# Interface changes in a minibinder against a putative transposase

Target, a putative transposase: MYSYNRCDRNPERNHKKIRKKKGYFCLQVKGNQKALKEDIEDYFADKGFRKKLKGEGMYSRKTEKQRGRLETREYYYTEEIEWFIKRNKEWKEVKGIGASILTTEENGKKQEQKRYYITNITGEWKNL

Starting minibinder, 64 residues: DKDLEEVLKELKEEAKELMKKPSSDNYDDHLVIFELEDESSGKSYVVVIYFEGGELVMKIKPLN

The site centred on a target strand running from I18 to Q28, rich in lysine and arginine at one end and more hydrophobic around Y24, F25 and L27. The binder's first strand paired with it through backbone hydrogen bonds. The binder's helix lay alongside, reaching from target I18 to target W91, and the following loop met target Q28, K30, N32 and R115.

All structures and binding effects here are model predictions, and experiments might show otherwise. Each trial was made from and compared with the template, the best design up to that point. Residues belong to the binder unless labelled as the target's.

## The pairing strand and its flanking loops

Trial 1 made the changes H30N/E37D. In the loop, H30 had rested against target L27 and Q28 and hydrogen-bonded to the latter's backbone. In the strand, E37 had paired with the backbone of target R19 and formed a salt bridge with target K21. These changes yielded a far looser predicted binder. No reliable pose emerged, so any explanation is tentative, but aspartate may keep the charge without the necessary reach.

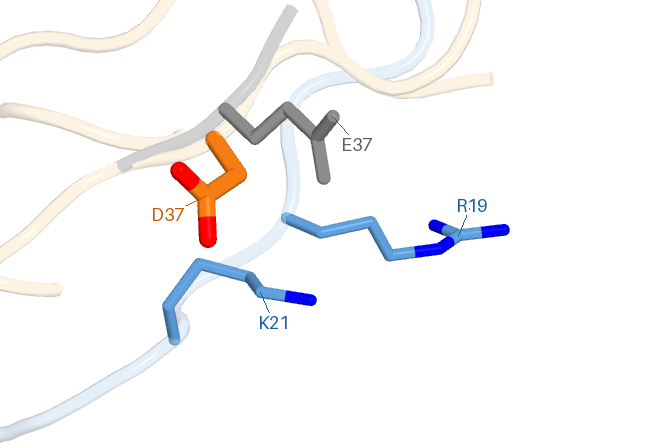
E37D beside target R19 and K21, with the variant laid onto the earlier pose and the old side chain gray, the new one orange and target residues blue. Here and below, any dashes link polar atoms that lie close in one sampled model; the text goes by what most predictions agree on, which may be fewer bonds.

Trial 2 tested I33W/E37M, replacing the same glutamate and an isoleucine that had met target Y24 through both backbone and side chain. The prediction was that binding went down. The binder adopted a different pose, with W33 against target C7 and Y24 and backbone bonds from W33 to target C7 and from M37 to target S3. Added bulk, lost charge or both may have disfavored the original pairing.

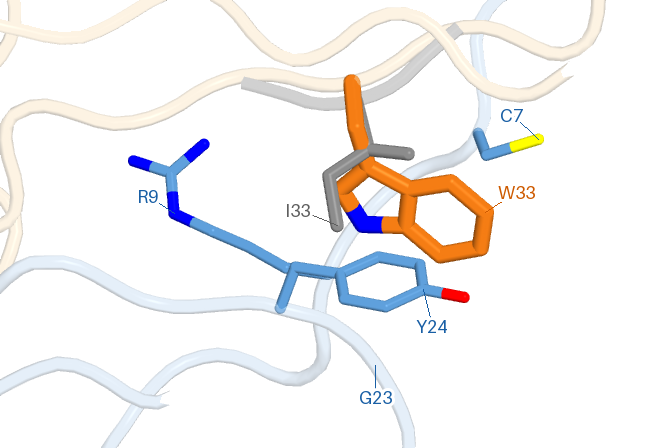
I33W with target C7, R9, G23 and Y24, the old binder laid onto the new pose.

Trial 3 combined D3T/H30S/K61F. D3 had grazed target K16 and I18, H30 had lain against target L27 and Q28, and K61, in the third strand, had no lasting target contact. Binding was expected to be about the same, and the template was kept. T3 touched target N14, F61 stayed unengaged, and D29 gained a hydrogen bond and packing with target Y117. S30 still touched target L27 and bonded to the target Q28 backbone, suggesting that a small polar residue could serve here.

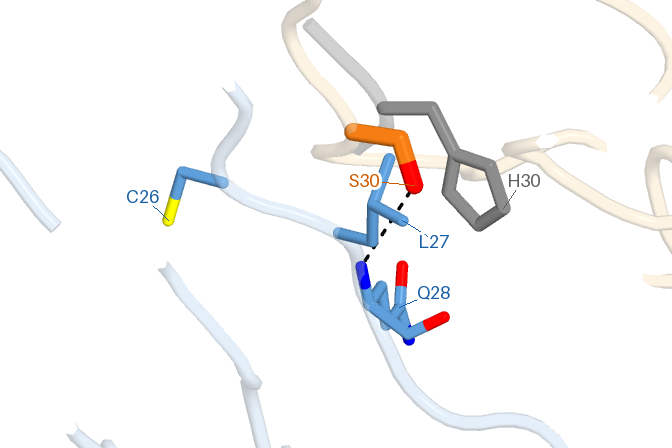
H30S with target C26, L27 and Q28.

Trial 4 introduced L4Q/F34M/D38T. Helix residue L4 and strand residue D38 had both contacted target I18, while F34 had covered target K20 and G23. Predicted binding was far down against the template. The variant could not be placed with confidence. Losing a hydrophobic partner for target I18, or a flat ring over the target glycine, may have contributed.

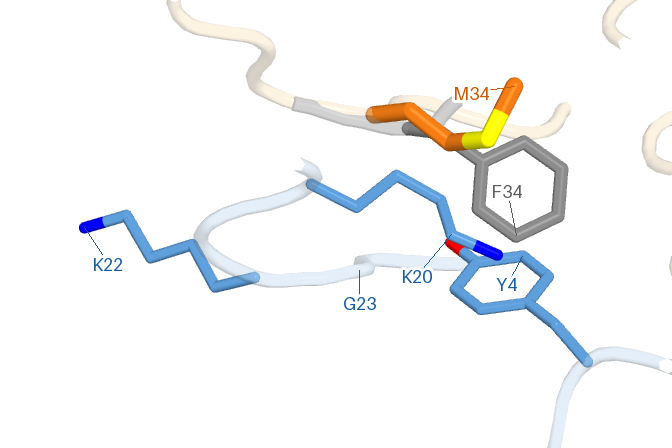
F34M with target Y4, K20, K22 and G23.

Trial 5 altered the binder by S23F/E35Q. Loop residue S23 had touched target K30. E35 had paired with the backbone of target K21 and K22, lain against target K22 and Y24, and hydrogen-bonded to that tyrosine. The modelled grip was greatly loosened. No dependable pose showed why, though removing an acid beside lysines and putting a large ring in a polar loop were both plausible costs.

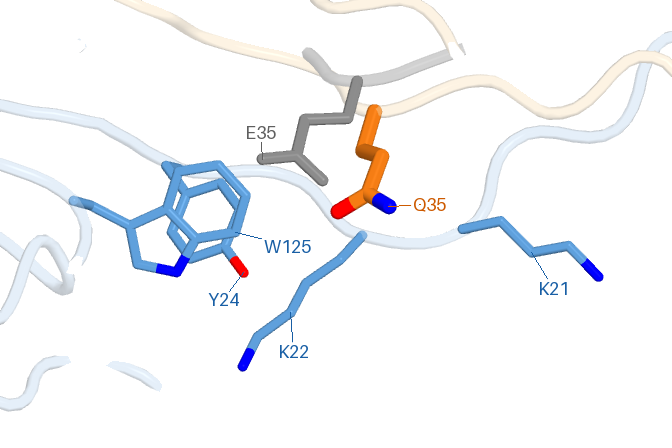
E35Q with target K21, K22, Y24 and W125.

Trial 6 applied D29E/E37A. Loop residue D29 had touched target Q28 and formed a salt bridge with target R115, as E37 had with target K21. The pair yielded a far looser predicted binder, with no trustworthy pose. Alanine cannot form a salt bridge, and the longer acid at position 29 may have been poorly placed for one.

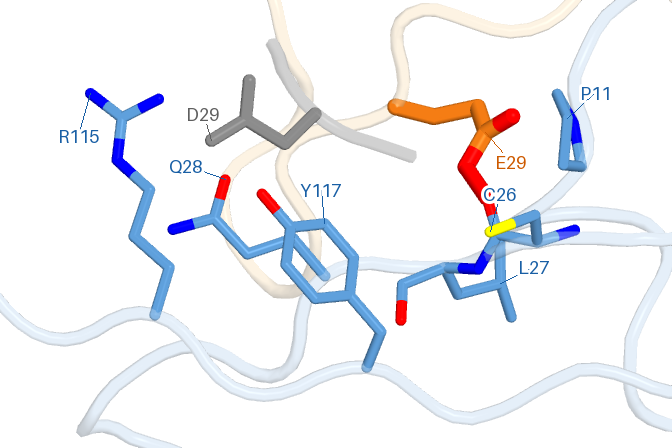
D29E with target P11, C26, L27, Q28, R115 and Y117.

Trial 7 tested K21R/D29R. Near the end of the helix, binder K21 had leaned on target W91 and made a backbone hydrogen bond to target Q33, while D29 had paired with target R115. The computed call was a large fall in binding. The pose was unresolved, but repulsion between R29 and target R115 was a plausible cause.

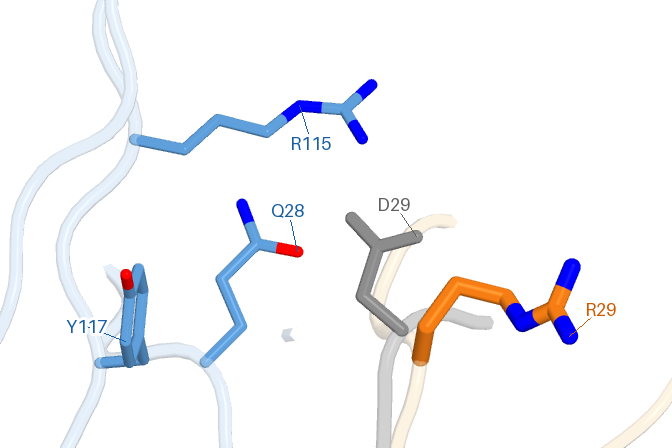
D29R with target Q28, R115 and Y117.

Trial 8, D29A/E37F, put nonpolar residues in place of the acids that had met target R115 and K21. There was reason to expect much weaker binding. Again no reliable placement was found, consistent with a need for negative charge opposite these basic residues.

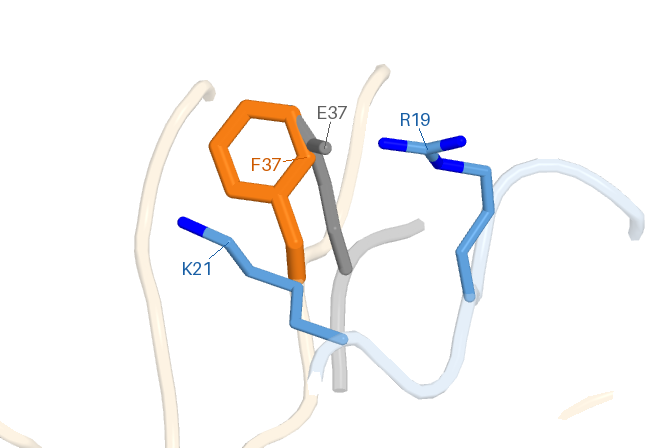
E37F with target R19 and K21.

Trial 9 made K2R/L31I/E39R. K2, L31 and E39 had formed backbone bonds with target I18, C26 and K17, respectively, and E39 had also made salt bridges with target K17 and R19. Predicted binding was down against the template, still the starting design. Those backbone bonds survived, and I31 added packing against target C26. However, R39 brought a positive charge close to target R19, and E37 lost its bridge to target K21, so poorer charge matching probably contributed.

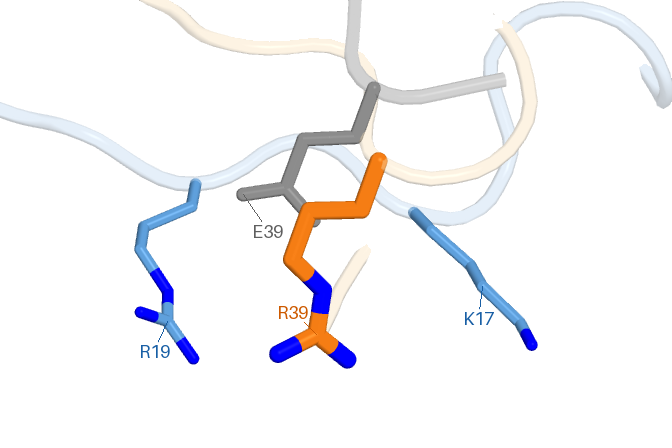
E39R with target K17 and R19.

## The helix and the adjoining strand

Trial 10 altered the binder by D1H/P22V/F34Y. D1 had touched target K17, and F34 target K20 and G23. P22, at the helix end, had sat against target L27, V29 and W91, with a backbone bond to target K30. The modelled grip was greatly tightened, and this variant became the template.

H1 and Y34 kept their predecessors' contacts, while V22 retained target L27 and W91. Elsewhere, L18 gained packing against target F25 and L27 and D25 formed a salt bridge with target K30, as S23 and S24 released target K30 and N32. Replacing proline may have let the helix settle onto the hydrophobic patch, although no change was tested alone.

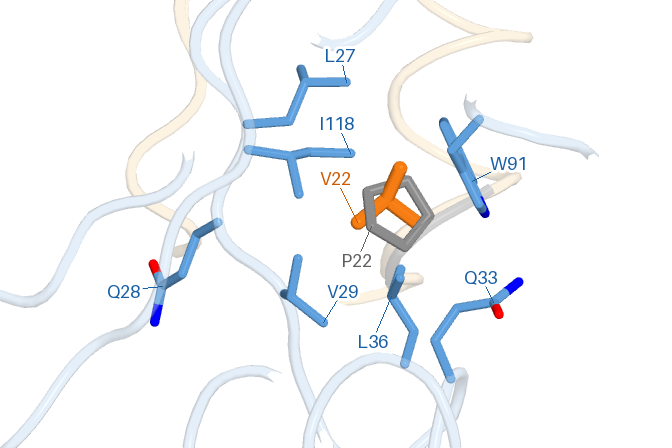
P22V with target L27, Q28, V29, Q33, L36, W91 and I118.

Trial 11 applied H1Q/V22Y/D28H. H1 had touched target K17, and V22 target L27 and W91. Loop residue D28 had lain against target Q28 and formed a salt bridge with target K30. The result was a far looser predicted binder. Y22 additionally reached target I118, but Q1 and H28 only skimmed the target, L18 lost target F25, and neither position 25 nor 28 bridged to target K30. The large ring may have displaced the helix, compounding the loss of an acid.

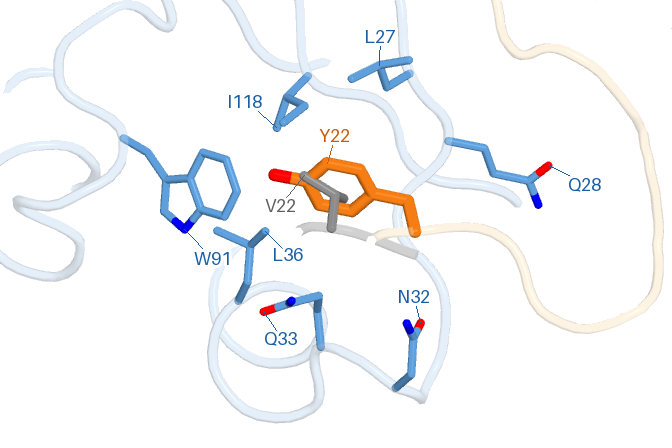
V22Y with target L27, Q28, N32, Q33, L36, W91 and I118.

Trial 12 changed the strand by V32I/E37N/D38E. V32 had brushed target Y24, F25 and L27, E37 had formed a salt bridge with target R19 in this template, and D38 had contacted target I18. The prediction was that binding went down. I32 packed against target L27, E38 reached target H15, and E35 gained a bridge to target K21 while leaving target Y24. N37 kept its backbone bond but not the salt bridge, a loss that may have outweighed the gains.

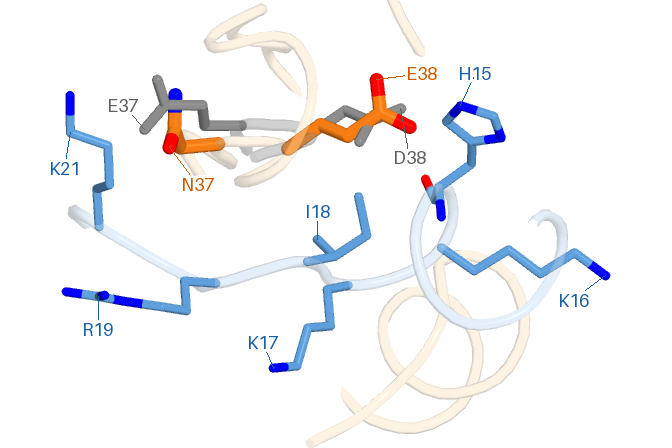
E37N and D38E with target H15, K16, K17, I18, R19 and K21.

Trial 13 changed the helix by E5S/L18F. E5 had made no persistent target contact, whereas L18 had rested on target F25 and L27. There was reason to expect weaker binding. F18 kept both partners and V22, S23 and S24 gained contacts, but D28 lost its packing against target Q28 and its bridge to target K30. The larger side chain may have shifted the neighboring loop, and serine may have made the helix less stable.

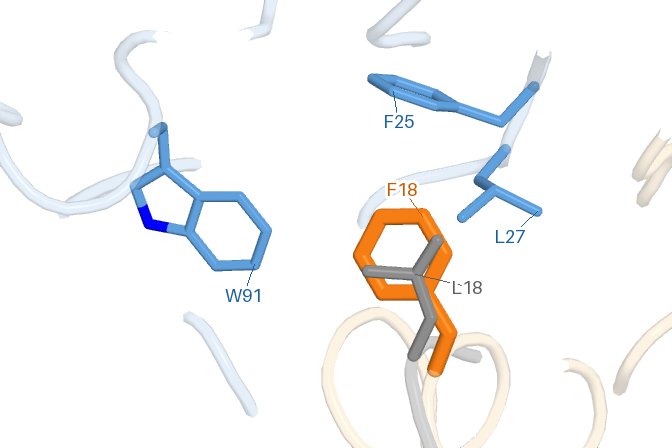
L18F with target F25, L27 and W91.

## The polar loop and the amino-terminal contacts

Trial 14 introduced K2L/D25H/L31I. K2 and L31 had made backbone bonds with target I18 and C26, and D25 had paired with the charge of target K30. Computed binding was down against the template. I31 again added packing against target C26, but L2 and H25 made no stable contact, and H1 left target K17. Release of the amino terminus and loss of the salt bridge were both likely costs.

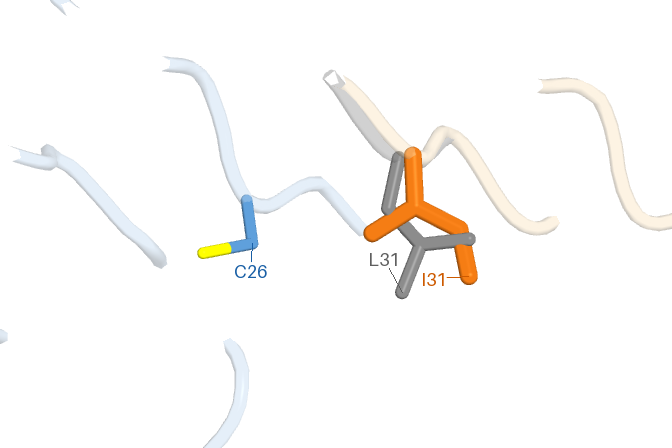
L31I with target C26.

Trial 15 altered the binder by L11A/D25A/D28N. Helix residue L11 had lain against target K20, and both aspartates had formed salt bridges with target K30. The predicted grip was greatly loosened. None of the new residues held a target contact, and D29 lost its hydrogen bonds to target Q28 and Y117. Removing the acids probably freed the loop, while alanine seemed too short to replace leucine.

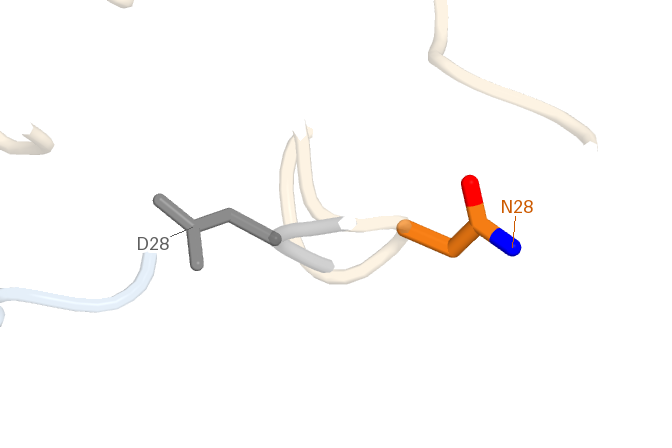
D28N, with the old binder laid onto the new pose and no target residue close enough to draw.

Trial 16 applied S24D/H30S. S24 had only grazed target N32, and H30 had contacted target L27 and Q28. The pair yielded a tighter predicted binder, which became the template.

D24 lay at the fringe of target K30 and N32, and S30 kept target L27 and the bond to the target Q28 backbone. S23, N26 and D28 gained backbone hydrogen bonds to target N32, K30 and Q28, respectively, while D28 gave up packing and D29 lost its backbone bond to target Q28. Extra negative charge and a smaller residue may together have reseated the loop. H30S had also appeared in the neutral trial 3, with different companions and another template, so neither change could take sole credit.

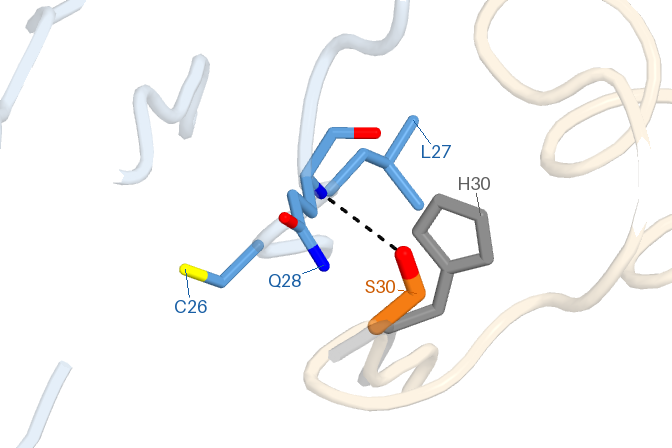
H30S with target C26, L27 and Q28.

Trial 17 tested L4G/E35M. L4 had packed against target I18, while E35 had touched target Y24 and paired with the backbone of target K21 and K22. The computed call was a fall in binding. M35 kept those contacts and added packing against target K22, but G4 scarcely reached target I18, K2 lost its backbone bond there, and L11 left target K20. Glycine may have loosened the start of the helix, and the lost charge may also have mattered.

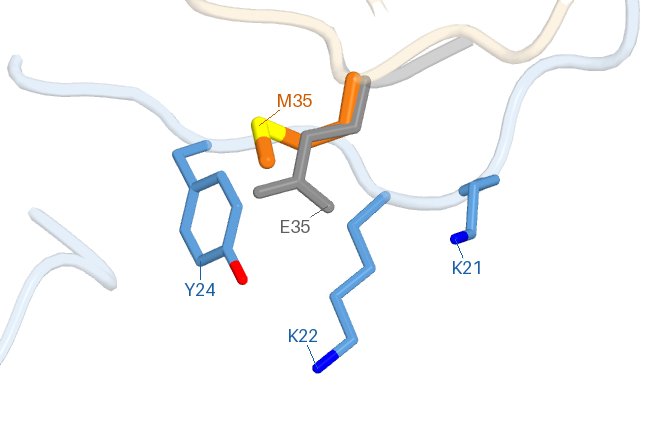
E35M with target K21, K22 and Y24.

## The interface as a whole

The best design came from trial 16 and carried D1H/P22V/S24D/H30S/F34Y. It was predicted to bind far better than the start, with a confidently modelled interface.

Final sequence: HKDLEEVLKELKEEAKELMKKVSDDNYDDSLVIYELEDESSGKSYVVVIYFEGGELVMKIKPLN

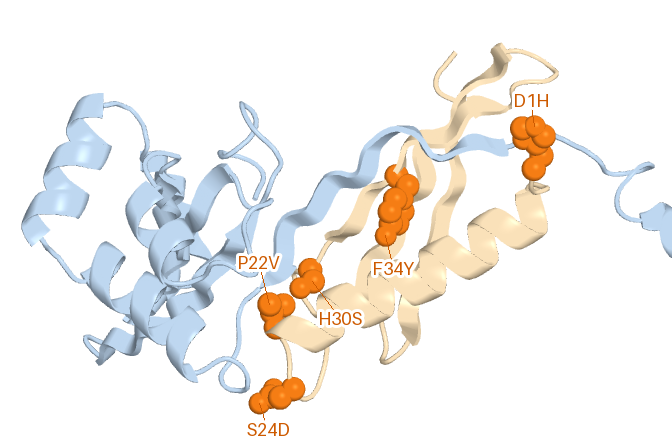
The final complex, with the target pale blue, the binder pale orange and side chains that differ from the start as orange spheres.

The predictions favored a binder whose residues 31 to 39 paired backbone to backbone with target K17 to C26, with acids facing the basic side chains. Glutamate suited positions 35, 37 and 39, the latter two bridging to target R19. In the loop, aspartate suited positions 25, 28 and 29, near target K30 and R115, accompanied by D24 and a small hydrogen-bonding S30. Aliphatic residues of moderate size carried the helix contacts: L4 and V7 on target I18, L11 on target K20, and L18 and V22 on the patch around target L27 and W91. From the strand, I33 covered target Y24, L36 met target I18 and K20, and an aromatic residue at 34 lay over target K20 and G23.

The predictions disfavored variants that removed, reversed or resized the interface acids, shrank L4 or L11, or put large rings at positions 18, 22 or 33. Because changes always came in groups, these preferences remain inferences. Across the trials, added packing alone did not appear to make up for lost salt bridges or backbone pairing.